An arginine on a helix, just ahead of a patch of phenylalanine and leucines, marks this site on the reductase C-terminal domain-containing protein from Caballeronia arvi. The binder is a nanobody. However plausible they look, all structures and binding effects here are computed, not measured.

Target sequence: MAGIPRAGDAVFARTSPEDSGATVLHVRGDLLVGVETINRPRNFLLARTAINRGQRLDVDLFGQGAQPLNAALL

Starting nanobody: QVQLVESGGGSVQAGGSLRLSCAASGYDLSSYIFGWFRQAPGKEREGVAALDARDGSTYYADSVKGRFTVSLDNAKNTVYLQMNSLKPEDTALYYCAAVDRDSISDDGSDDDLYWGQGTQVTVSA

Numbering runs sequentially along each chain, not by an antibody scheme. That arginine is target R42, and the binder's CDR3 lies against it. Binder I33, F37, V99, L113 and W115 cover the hydrophobic patch of target P41, F44, L45 and L46, while CDR2 meets target R48, N52 and R53. Each round modifies the best design so far, the parent.

In round 1, combining D52G, D55K, T58V and S109L is predicted to be inconsequential for binding. Both CDR2 aspartates give up their salt bridges to target R53, but binder S57 now rests against R53 and hydrogen-bonds to the target T49 backbone, which may compensate. V58 keeps the backbone hydrogen bond to target N52, and position 109 stays peripheral. The parent is retained.

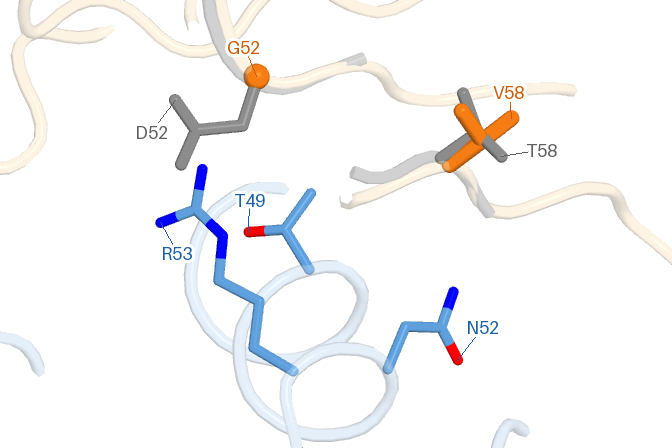
D52G and T58V near target T49, N52 and R53, with old side chains gray, new ones orange and target residues blue. The close-ups each come from a single predicted structure, whose polar contacts are dashed; the discussion ignores those that don't recur across predictions.

Carrying G35P, D55H, S57T and S105G, the round 2 binder is severely impaired in predicted binding. It cannot be placed reliably on the target. Histidine removes an acidic partner of target R53, and proline may distort the strand at 35, but neither effect is isolated.

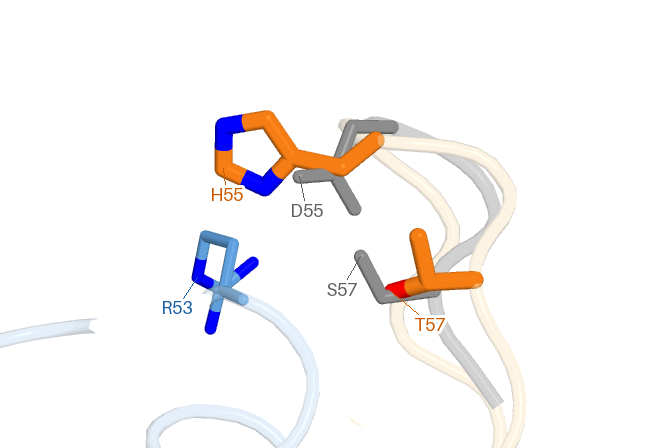
D55H and S57T near target R53, overlaid on the parent's pose.

Round 3 tries I33L and L113W; modelled binding drops sharply, leaving no dependable pose. In the parent, I33 sits against target L45, L46 and T49, and L113 against target P41. Tryptophan may be too bulky there, though the substitutions are only tested together.

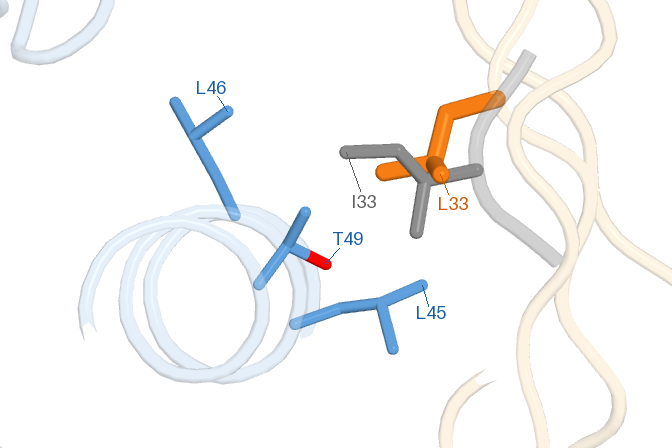
I33L beside target L45, L46 and T49.

Round 4 is the D52R, Y59R, D106F variant. Predicted verdict: a greatly impaired binder, with no settled position on the target. Arginines replace an aspartate paired with target R53 and a tyrosine lying against target F44 and R48, so charge repulsion is a reasonable suspect.

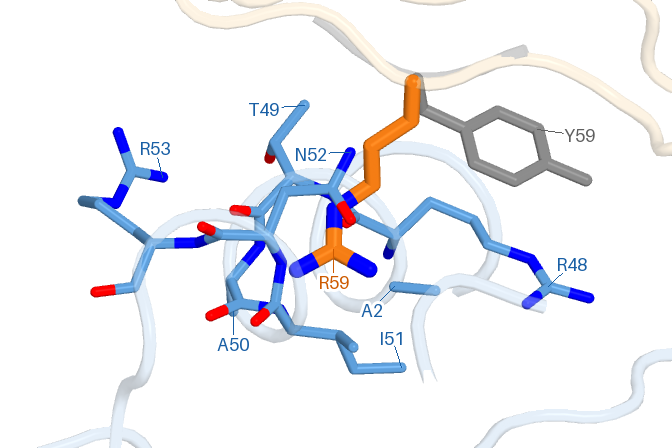
Y59R overlaid on the parent's pose, near target R48, N52 and R53.

In round 5, V99D is predicted to benefit binding. Valine touches target R42, L45 and L46; aspartate leaves the leucines but stays against R42 and forms a salt bridge with it. Binder L113 picks up target L45, and the backbones of binder D107 and G108 bond to target R40 and R42, although CDR3 loses contacts at target P68 and N70. Pairing the arginine's charge apparently outweighs those losses. D99 is carried forward.

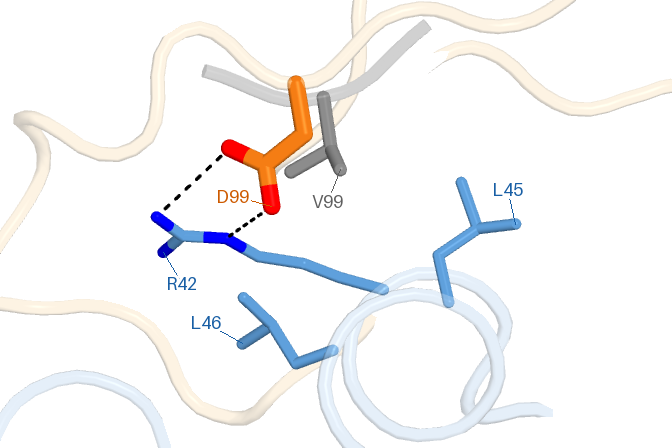
V99D with target R42, L45 and L46.

With D106E and D107L in round 6, the binder is expected to bind far less well than its new parent, and no credible complex emerges. D106 only grazes target P68, whereas D107 holds target R40 through a salt bridge and a backbone hydrogen bond. Losing that acid is the likelier cause.

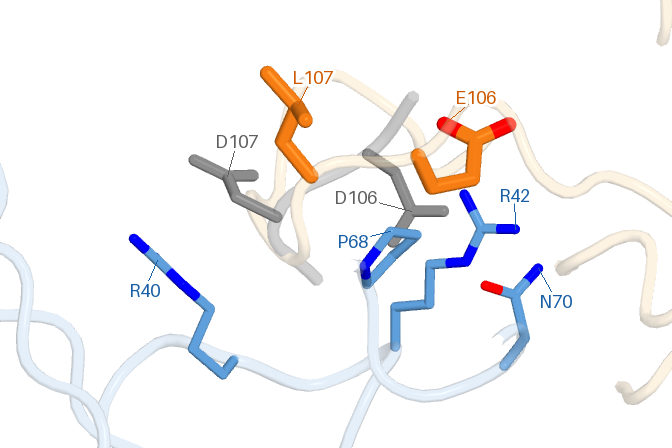
D106E and D107L near target R40, R42, P68 and N70.

Round 7 tries F34M; computed binding falls. Either side chain merely brushes target L45, and binder D100 and D106 even gain contacts, so the interface does not explain the decline.

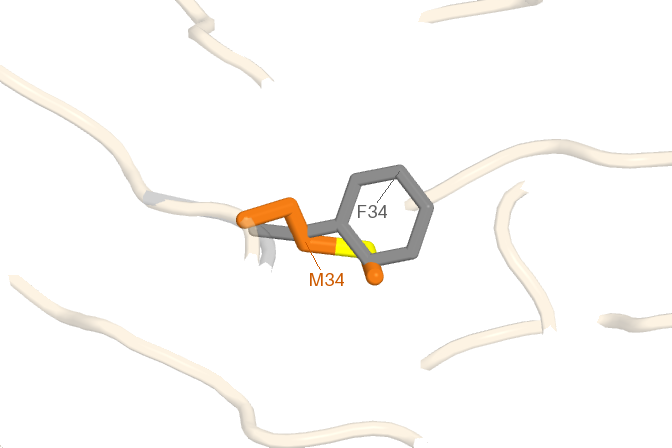
F34M, with no target residue close enough to draw.

Round 8 brings Y59Q and S109A, and the predicted verdict is an improved binder. Glutamine gives up tyrosine's contact with target F44, keeps target R48 and hydrogen-bonds to target N52. Binder S57 also bonds to N52, and the binder Y60 backbone to R48. Since position 109 remains marginal, this polar network is the more plausible explanation. Both substitutions enter the parent.

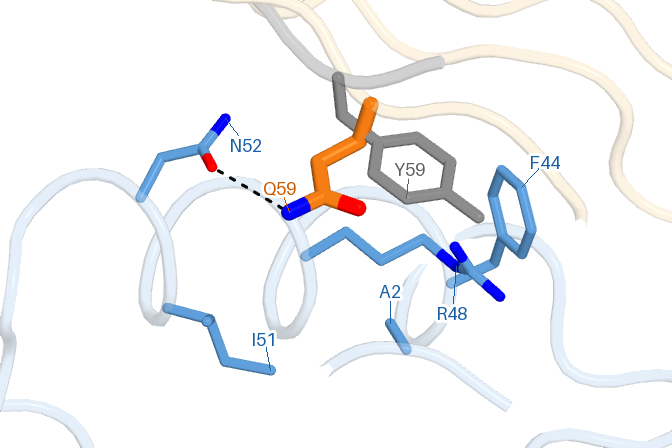
Y59Q among target F44, R48, I51 and N52.

For predicted binding, D102R with G108S in round 9 makes little difference. Both new side chains only skim the target. Binder D107 gains a salt bridge to target R40 and a hydrogen bond to target N43, with no net benefit, so the parent stays.

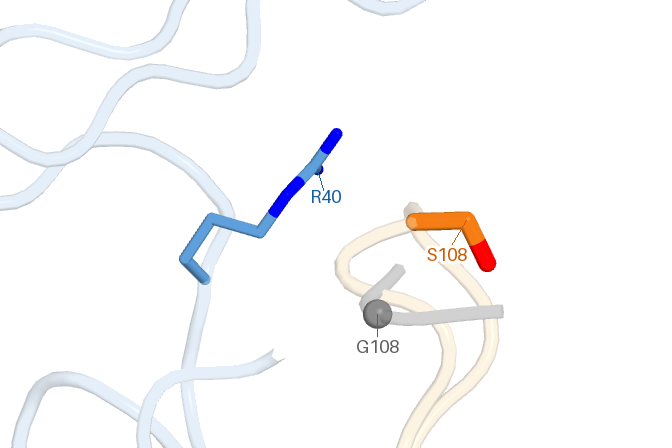
G108S near target R40, with the parent overlaid on the new pose.

Carrying D52S, D55E, T58S and S103V, the round 10 binder is modelled as much weaker than the parent, with no trustworthy pose. Serine cannot keep D52's salt bridge to target R53, and glutamate lengthens that arginine's other partner. Yet round 1 tolerates losing both bridges, so they are an incomplete explanation.

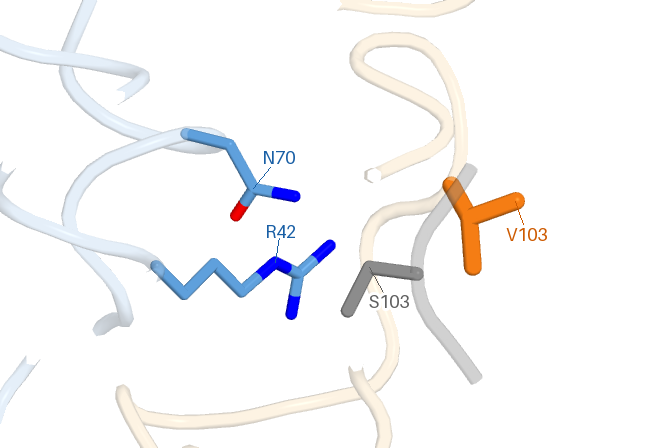
S103V beside target R42 and N70.

Round 11 tries Q59W, R101D, D106M and G108H; predicted binding plunges, and the binder's placement becomes uncertain. The three CDR3 positions have little or no target contact in the parent. Tryptophan at 59 may disrupt the network around target N52, though a change in loop shape could also contribute.

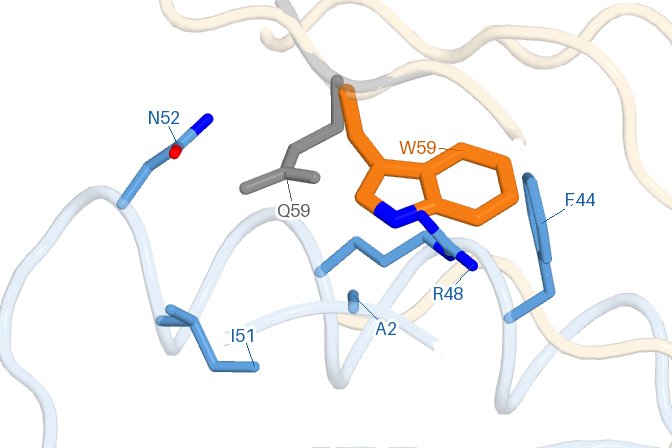
Q59W overlaid on the parent's pose, near target F44, R48 and N52.

Round 12 is G35A alone. Computed verdict: a heavily impaired binder. The added methyl group presses on target L45, which glycine scarcely reaches, while binder F37 loses target F44 and L45 and binder I33 loses target T49. Glycine seems to leave the room the helix needs to settle against these larger residues.

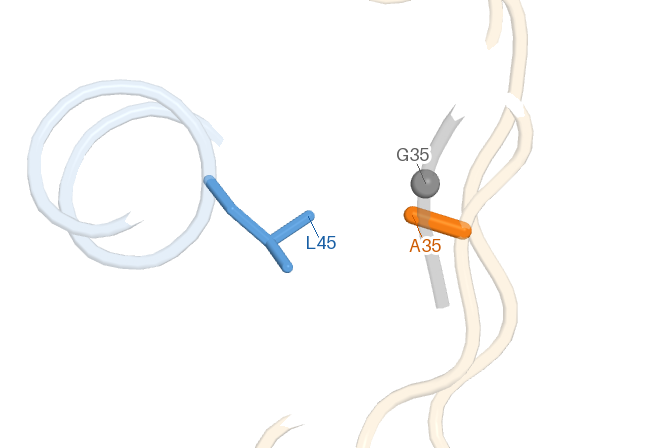
G35A next to target L45.

In round 13, D55E with L113V is predicted to be very harmful to binding, and no reliable pose results. The parent's L113 spans target P41, R42 and L45, which valine may be too short to cover. Glutamate could also fit target R53 poorly; it appears in round 10 too.

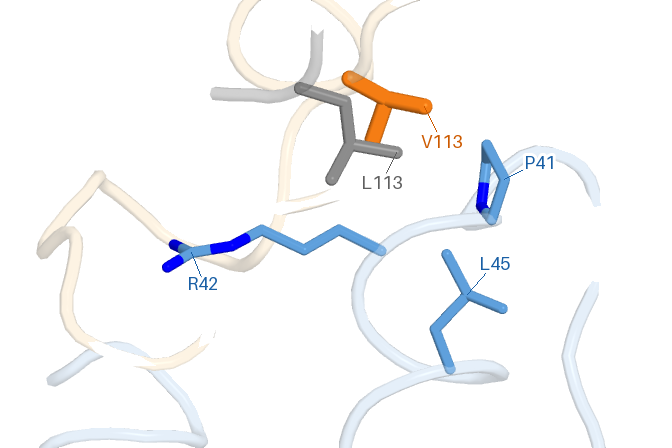
L113V with target P41, R42 and L45.

With I33L, R101P, S103R and I104L in round 14, the binder improves on the parent in predicted binding. L33 adds target L46 to its contacts with L45 and T49. A loosely engaged stretch of CDR3 now makes backbone hydrogen bonds, P101 to target N70, R103 to target R42 and N70, and D100 to R42, while L104 reaches target A71. Proline may help hold this shape. Binder D55 loses its bridge to target R53. All four substitutions are kept, and the tolerance of L33 points toward L113W as the trouble in round 3.

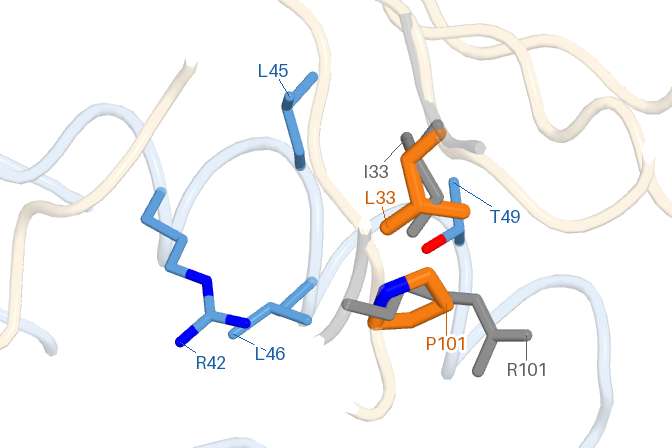
I33L and R101P near target R42, L45, L46 and T49.

Round 15 tries D55N, G108S and L113I; modelled binding rises. Where glycine has no lasting contact, S108 hydrogen-bonds with target R14 and G65 and lies against target A66 and Q67. I113 keeps target P41 and R42 but releases L45, and position 55 hardly engages either way. Binder D110 gains a salt bridge to R42, and binder D111 meets target R40. All three substitutions go forward. Serine makes none of these bonds in round 9, so its value probably depends on the surrounding loop.

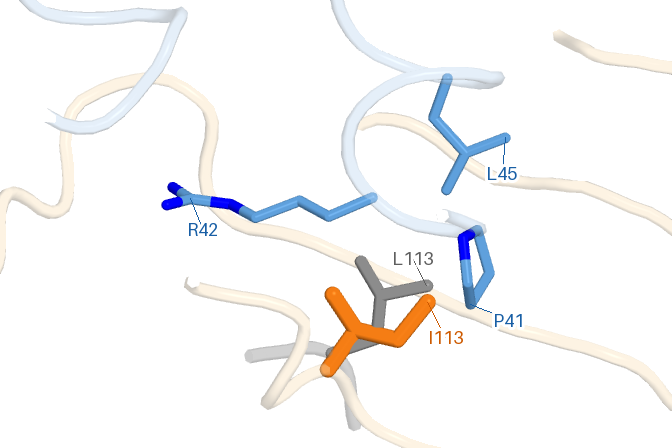
L113I beside target P41, R42 and L45.

Round 16 combines L33I, Q59Y and P101L. Predicted verdict: an impaired binder. I33 lets go of target T49, and Y59 regains target F44 but forfeits the hydrogen bond to target N52. Although L101 adds packing against target R42 and L46, the pose shifts and binder F37 comes off target P41. The new contacts apparently fail to repay these losses.

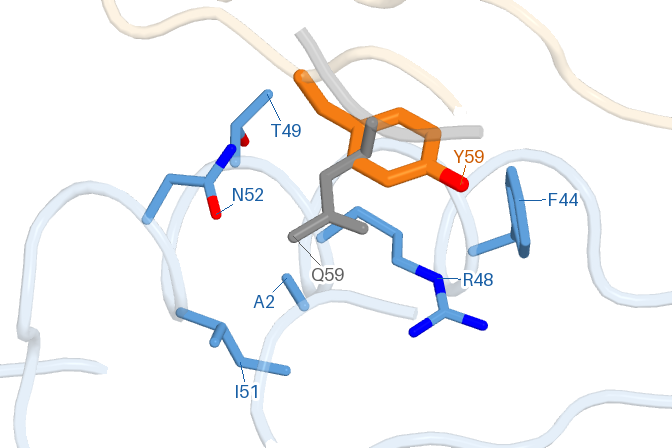
Q59Y among target F44, R48, T49 and N52.

In round 17, the set R54E, R103E and D110K is expected to harm binding. E54 turns a like-charge encounter with target R53 into a salt bridge, and E103 keeps its backbone bonds. However, K110 loses the bridge to target R42, and binder S108 detaches from target R14, G65 and A66. The damage in CDR3 seems to outweigh the better charge match in CDR2.

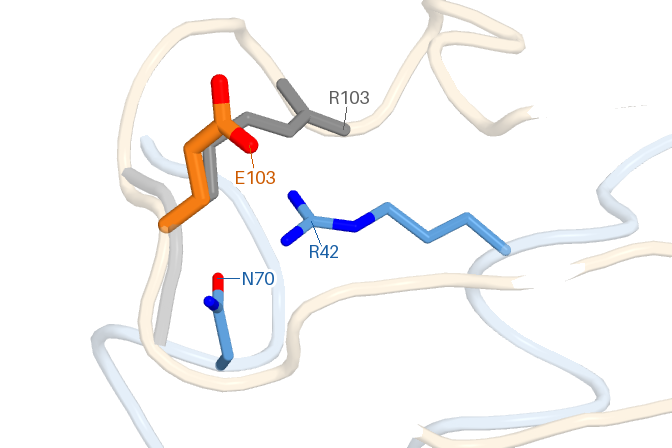
R103E near target R42 and N70.

Carrying L104S and S105R, the round 18 binder is predicted to be weaker than the parent. Serine loses leucine's packing against target N70 and A71. R105 gains target P68, but binder S108 again loses its hydrogen bonds to target R14 and G65, suggesting that contacts along this loop depend on one another.

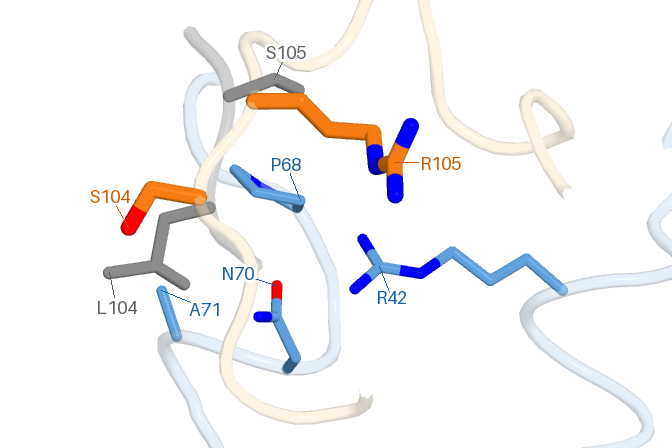
L104S and S105R with target R42, P68, N70 and A71.

The best design overall is the one from round 15, with a confidently modelled interface and far better predicted binding than the start. It carries I33L, D55N, Y59Q, V99D, R101P, S103R, I104L, G108S, S109A and L113I.

Final sequence: QVQLVESGGGSVQAGGSLRLSCAASGYDLSSYLFGWFRQAPGKEREGVAALDARNGSTQYADSVKGRFTVSLDNAKNTVYLQMNSLKPEDTALYYCAADDPDRLSDDSADDDIYWGQGTQVTVSA

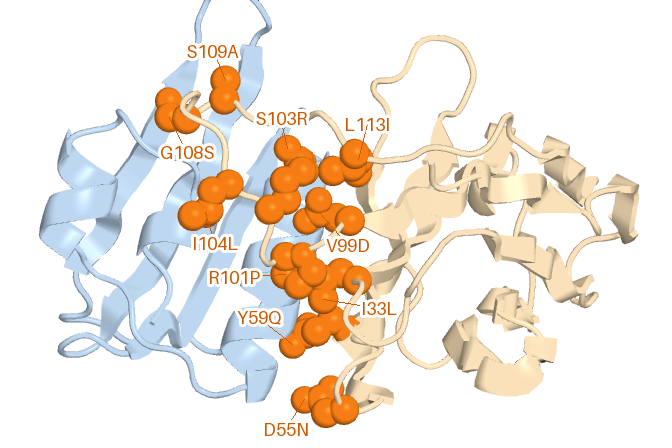
The final complex, with the target pale blue, the binder pale orange and side chains changed from the start as orange spheres.

The predictions favor a binder that surrounds target R42 with acids and backbone hydrogen bonds. Binder D99 has the cleanest evidence, as the only improvement from a lone substitution; D110 supplies another salt bridge. On the patch at target P41, F44, L45 and L46, they favor aliphatic side chains at binder 33 and 113, alongside the unvaried aromatics F37 and W115, with glycine leaving room at 35. Target N52 appears to suit glutamine at binder 59, supported by S57. In CDR3, the favored combination has proline at 101, leucine at 104 against target A71, and serine at 108, although these are only tested in groups.

The predictions argue against alanine at binder 35 and methionine at 34. Less certainly, they discourage tryptophan or valine at 113, aromatics or arginine at 59, and removing the acids at 107 or 110. Salt bridges to target R53 look dispensable, so negative charge is expected to do more for binding when it faces target R42.